Fitting a helical minibinder to a thermonuclease family protein from Bacteroidota

The target surface this binder covers is a mix of loops and helices. Much of it is greasy and aromatic, with tryptophans, a tyrosine and several aliphatic side chains, but it also has acidic and amide groups along one side. The target is a thermonuclease family protein from Bacteroidota, and the sequence here may be just one domain of it. The binder is a 72-residue minibinder. Nobody tested any of this at the bench: the structures and the effects on binding are all model predictions.

Target sequence: MRLKYIVYYLILMFSNCTPALAQSTARVVRVKDGDTYVFRSGARVFTVRLTKVDAPEMKQAFGFTAYQCVNQLLTGKAVEYDSVGKDLYGRVLVSVKLDGKRLDSLLIRNGWAWHYIAYDTETMLDNLMNEAIMTHSGLWACGVNHVCPPWLYRSYNERNRAKYCKGCTNYLLTQK

Starting binder: MSNYFSNYQLEQLYAFAQQVIDKGADEKMKKSLKKYKKELEEFLKKVSDEKTKEITKEVIKIIEEALKVKIQ

Co-folded model of the target and the binder:
């Protein structure tokens, strides 16, 4: 029918009125900690926060090791990202892919970050965290005793951090 | 997808619900608690270990309490 060709041309015309949106790309200029990075995308240099995960704080058990692992993985690399908002500190909230693979999944699977369950409910990330626990990966190297999520670490005073958030001393030995 | 919860995850959910009771909630936190309550109810049907059943019931109870907190 002639009308289907008109609709087809109108669809193409709308599609051709805007450039096809490609997923944005950036180069990772610097890793600040396990879930916070500095991106360069074109002329822009800006700080991003990876969504769906919460990495251990730099002073928390495993925190510096998580930073080192993520820094080795990401610094100088090209990544694909989507902006999903901004936080109260001006960081761009992002989802990220490295070589077609989700970065949130890579961090959780390696035991470099927690699934941030207060703000994300994706079951696949819960399952990946259970796998990391069962395989004693990364921050789970000595099991779950005295391993607290970063959001509890941030809310605890120094006494409770010492009691509940010690981690284990052999993290350095598991970095091979 | 199987609804499996390790003891660590059950402890995390308990701590999350307790934080909502102590400090309040936003809409996203309550949405997360509602989803996890439903998943815990399904998990409870499948679990055979009595200790895990009791822990799961306690987590569901504290989530129910947390869901009563008004969003500010």

In the starting model, binder helix 1 lies over target W114, I117, A118, I133, W140, V144 and L152, using Y8, L13, A15 and F16. Helix 2 covers target Y119, T121 and D126 with K28, M29, K35 and Y36, while binder S32 hydrogen-bonds to the backbone of target I117. The loop before helix 1 reaches target N130 through Y4 and S6. Each design below swaps one or two binder residues in the parent, meaning the best design up to that point.

1. The first design combined Y4H and D26F, both in binder loops. Y4 packed against target N130, and D26 sat only loosely near target Y119. If Y4H and D26F were made together, binding of this binder to the target would probably be badly compromised. The model found no placement it trusted, so there are no new contacts to read. With two swaps made at once, the predicted loss can't be pinned on either. The parent stayed as it was.

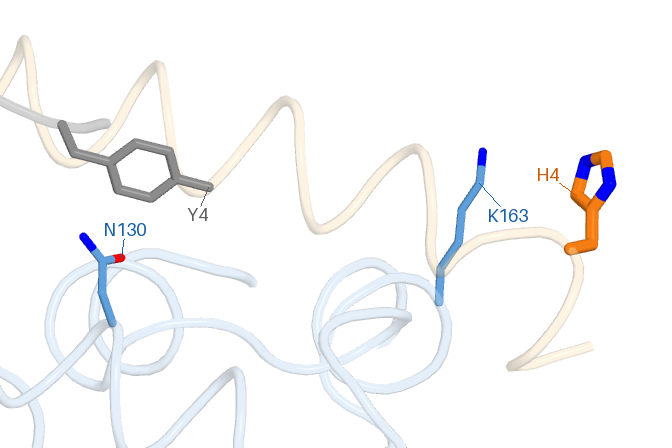
Y4H laid onto the earlier design's pose, with the old side chain in gray, the new one in orange and target residues N130 and K163 in blue. Only one of the repeated predictions is pictured each time, with dashes for its possible hydrogen bonds; the text follows the consensus of the predictions, so the two can differ.

2. Next came M29N, on binder helix 2. M29 rested against the ring of target Y119. For M29N, the model expects binding to fall sharply. It gave no reliable pose for N29. A likely reason is that asparagine is shorter and polar, so it is a poor replacement for a flexible, greasy side chain lying on an aromatic ring. The swap was dropped.

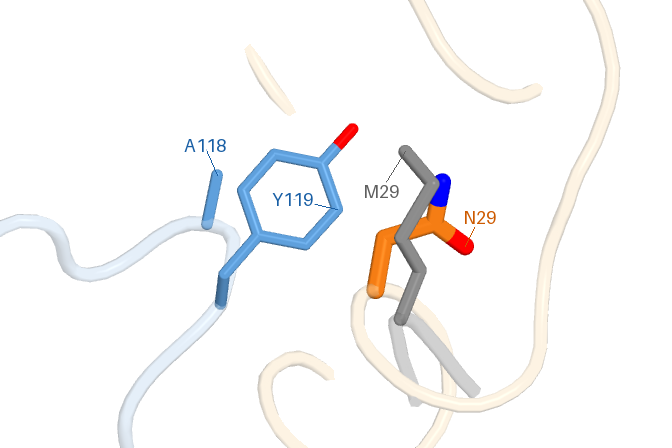
M29N, with target residues A118 and Y119.

3. F16Y changed a helix 1 residue whose ring sat on target I117 and A118. The swap keeps the ring and adds a hydroxyl. Swap in F16Y and the binder ends up a much weaker binder, according to the model. Again the pose was too uncertain to read contacts from. The added hydroxyl may be unwelcome because both of those target side chains are nonpolar. The parent was kept.

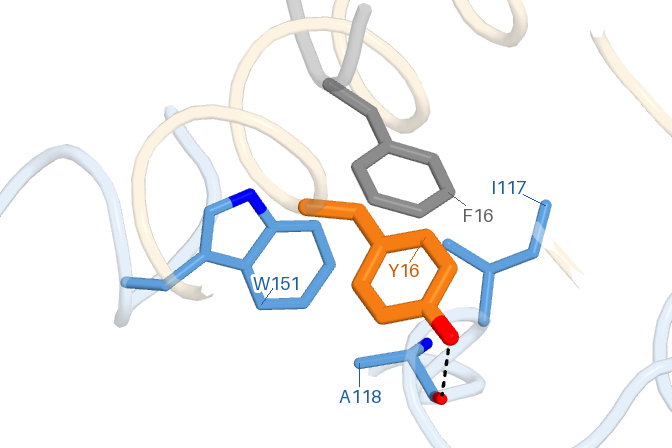
F16Y, with target residues I117, A118 and W151.

4. Y36V was a swap on helix 2. Y36 did two jobs: it packed on target I117, T121 and D126, and it hydrogen-bonded to D126. If Y36V were made, binding of this binder to the target would probably be severely compromised. V36 had no dependable placement. Valine is smaller and has no polar group in its side chain, so it could not replace that hydrogen bond, which probably accounts for at least part of the predicted loss. Y36 stayed.

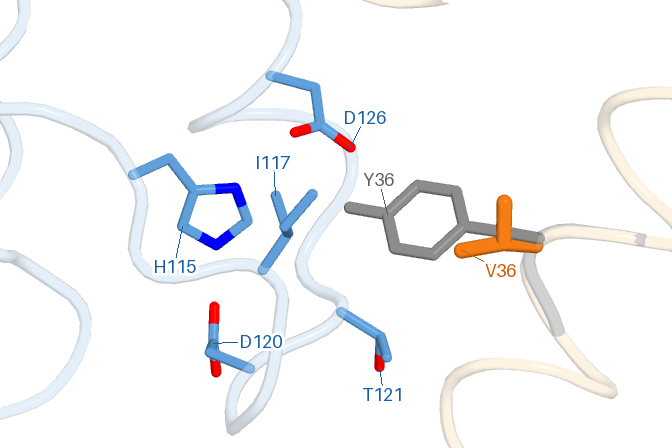
Y36V laid onto the earlier design's pose, with target residues H115, I117, D120, T121 and D126.

5. This design paired N3R, in the loop before helix 1, with F16L. N3 had no steady contact with the target, and F16 packed on target I117 and A118. For N3R with F16L, the model expects binding to rise by a large margin. R3 now hydrogen-bonded to target T123 and formed a salt bridge with target D126, while L16 packed on the same two residues F16 had used. Opposite charges meeting at D126 are a plausible help, but the two swaps were never tested apart, so neither can claim the gain. Both went into the new parent.

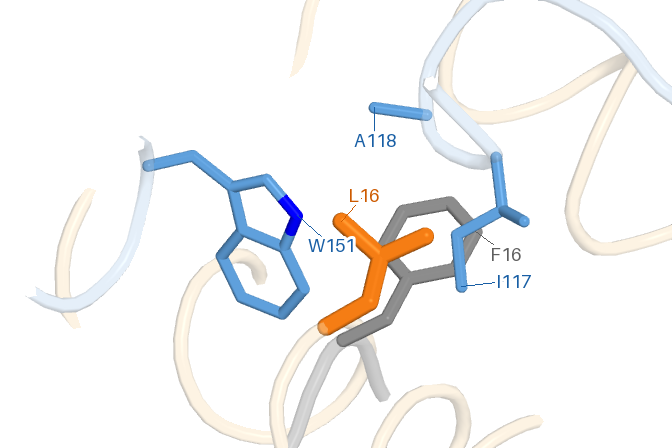
F16L, with target residues I117, A118 and W151.

6. Q12M was made on helix 1. Q12 hovered near target W114, I117, M129, P149 and W151 without settling firmly on any of them. Swap in Q12M and the binder ends up a stronger binder in the model's estimate. M12 itself showed only a loose approach to I117. Elsewhere, binder Q9 gained a hydrogen bond to the backbone of target D126, and Y8 lost its packing on M129. A greasy side chain probably suits these mostly nonpolar neighbors better than an amide does, though the contacts only partly explain the gain. M12 was carried forward.

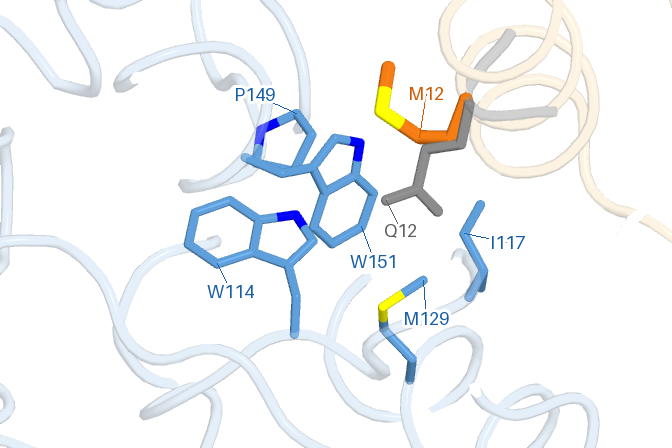
Q12M, with target residues W114, I117, M129, P149 and W151.

7. Q19F sat further along helix 1. Q19 came near target W151 and L152 but held neither closely. If Q19F were made, binding of this binder to the target would probably be improved. F19 packed on target W151 and S155. An aromatic ring has more nonpolar surface than glutamine to lay against a tryptophan, which likely accounts for the predicted gain. F19 joined the parent.

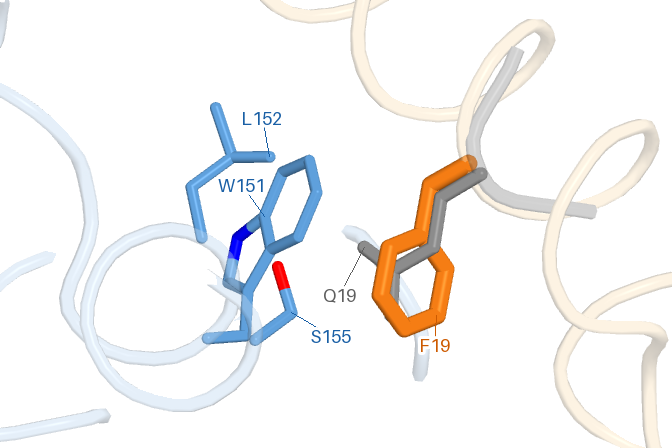
Q19F, with target residues W151, L152 and S155.

8. A15L enlarged a small helix 1 side chain. In this parent, A15 was only loosely near target W151 and L152. For A15L, the model expects binding to hold about level. L15 did pack on L152, yet that extra contact brought no clear predicted benefit, and the contacts don't say why. A15 remained in the parent.

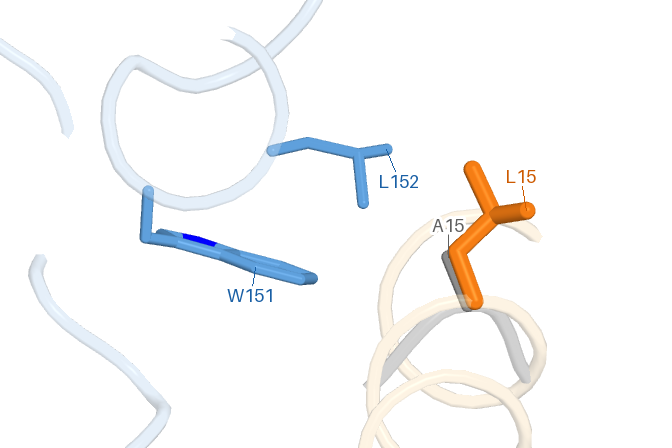
A15L, with target residues W151 and L152.

9. S6T was a small change in the loop before helix 1. S6 hydrogen-bonded to target N130. Swap in S6T and the binder ends up binding about as well as the parent, as far as the model can tell. T6 was merely near N130, with the hydrogen bond gone. Binder Y8 also lost its hydrogen bond to the backbone of target V147, and Y36 lost its packing on D126. Since the prediction barely moved, those contacts may have been adding little. S6 was kept.

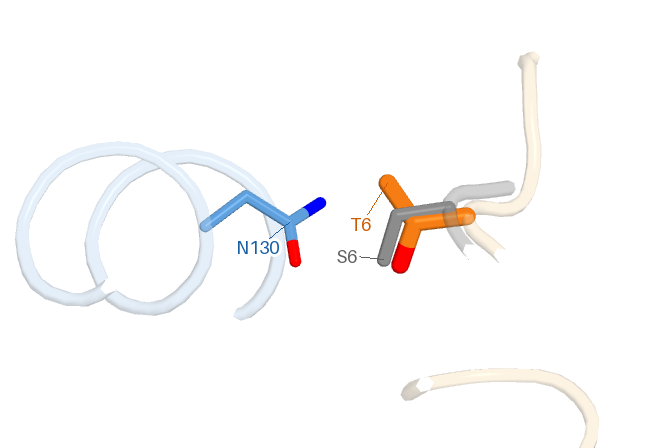
S6T, with target residue N130.

10. S32A removed a hydroxyl from helix 2. S32 used that group to hydrogen-bond to the backbone of target I117. If S32A were made, binding of this binder to the target would probably be heavily compromised. A32 sat loosely near target I117, A118 and T121, and Y36 no longer packed on D126. Alanine's side chain can't form a hydrogen bond, so losing the one to I117 is the likeliest cause. S32 stayed.

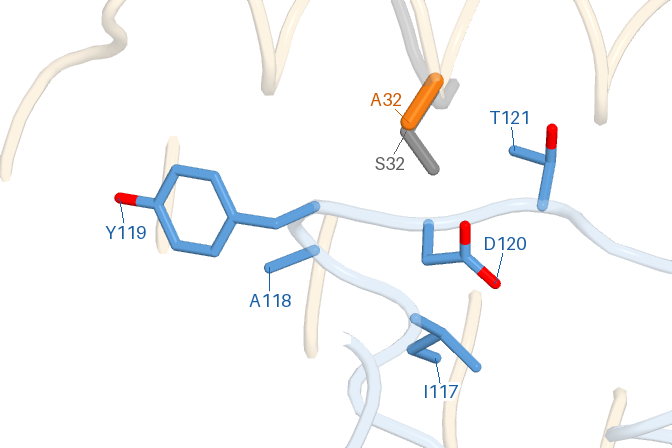
S32A, with target residues I117, A118, Y119, D120 and T121.

11. Y8F also removed a hydroxyl, this time on helix 1. Y8 packed on target W114, I133, W140 and V144 and hydrogen-bonded to the backbone of V147. For Y8F, the model expects binding to rise. F8 kept all four packing partners and gave up the hydrogen bond. Perhaps the hydroxyl cost more to bury among these nonpolar residues than its hydrogen bond paid back. F8 went into the parent.

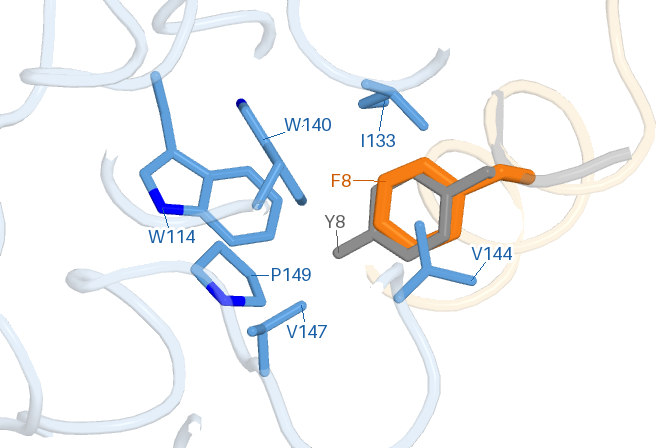
Y8F, with target residues W114, I133, W140, V144, V147 and P149.

12. L16P returned to helix 1, where L16 packed on target I117, A118 and W151. Swap in L16P and the binder ends up a far weaker binder, by the model's reckoning. P16 had no trustworthy pose. Proline tends to disrupt helices, so the likely problem is the helix itself as much as the lost leucine. L16 was retained.

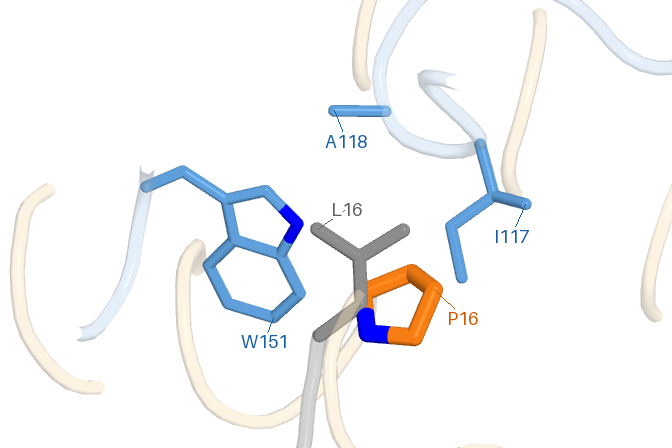
L16P laid onto the earlier design's pose, with target residues I117, A118 and W151.

13. F8V and F19I together replaced two rings with branched aliphatic side chains. F8 packed on target W114, I133, W140 and V144, and F19 on W151. If F8V and F19I were made, binding of this binder to the target would probably be greatly compromised. V8 kept the same four partners, but I19 was only loosely near W151, L152 and S155. M12 shifted too, trading P149 for I117 and M129. Losing aromatic surface next to tryptophans is a reasonable suspect, though the design can't say which swap mattered more. Neither was kept.

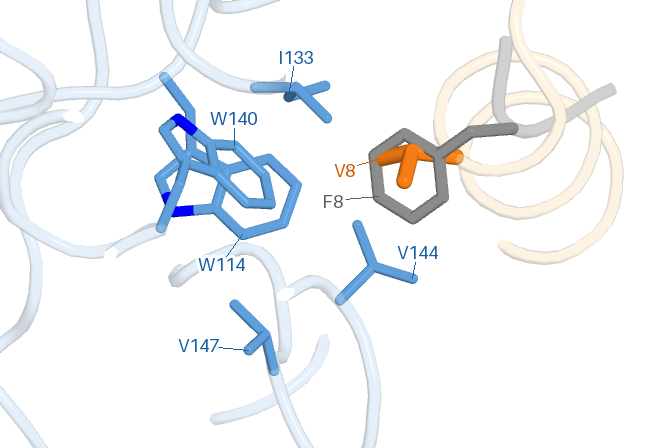
F8V, with target residues W114, I133, W140, V144 and V147.

14. F19Y kept the ring at position 19 and added a hydroxyl. F19 packed on target W151. For F19Y, the model expects binding to hold roughly steady. Y19 packed on W151 as well. The shared ring probably does most of the work here, with the hydroxyl neither helping nor hurting much. F19 stayed.

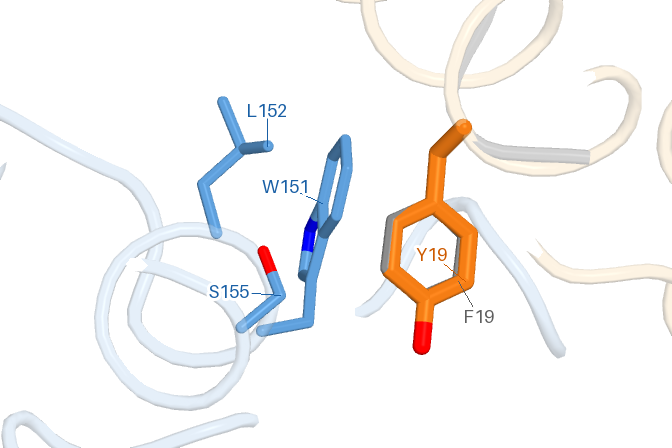
F19Y, with target residues W151, L152 and S155.

15. L16V trimmed the side chain that packed on target I117, A118 and W151. Swap in L16V and the binder ends up a much weaker binder in the prediction. V16 still packed on the same three residues, so the contact list doesn't explain the drop. Valine is smaller and may fill the space less well. L16 was kept.

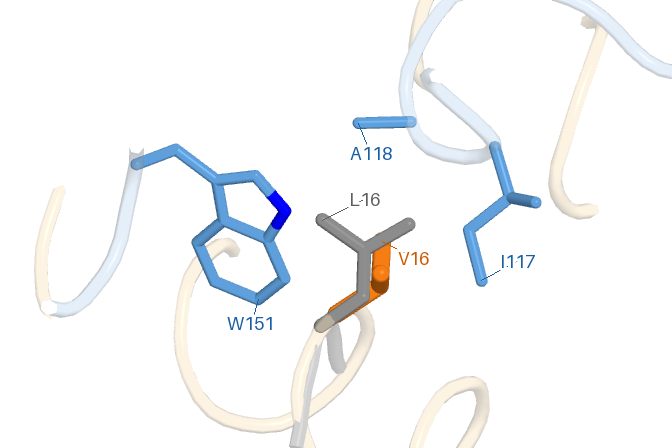
L16V, with target residues I117, A118 and W151.

The best design overall is therefore the parent left by Y8F. It carries N3R, Y8F, Q12M, F16L and Q19F, and its binding is predicted to be far stronger than the starting binder's.

Final binder: MSRYFSNFQLEMLYALAQFVIDKGADEKMKKSLKKYKKELEEFLKKVSDEKTKEITKEVIKIIEEALKVKIQ

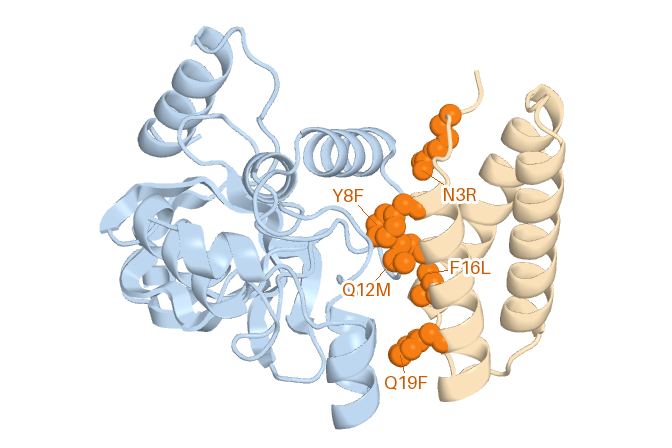
The whole final complex, with the target in pale blue, the binder in pale orange and the side chains that differ from the start as orange spheres.

What does this target want from a binder? The predictions favor a greasy, partly aromatic helix 1. Position 8 faces target W114, I133, W140 and V144, and there phenylalanine is preferred to tyrosine. Position 19 wants a ring against W151, and either phenylalanine or tyrosine will do. Valine at 8 and isoleucine at 19 fared badly, but only as a pair. Methionine is favored over glutamine at 12. Position 16 looks exacting: leucine is the one to keep, while tyrosine, proline and valine were all predicted to be costly, though the move from phenylalanine to leucine was only seen alongside N3R.

Helix 2 needs more specific chemistry. The predictions favor serine at 32 for its hydrogen bond to the I117 backbone, tyrosine at 36 for packing plus a hydrogen bond to D126, and methionine at 29 against Y119. An arginine at 3 is a sensible partner for acidic D126, but its own share of the gain is unproven. Positions 6 and 15 looked tolerant of the one swap tried at each. Avoid putting a polar group at 16 or 29, shaving down 16 or 36, or placing a proline in the middle of helix 1. And don't judge a swap by its contact list alone: L16V kept its contacts and was still predicted to lose badly, while Y8F gave up a hydrogen bond and was predicted to gain.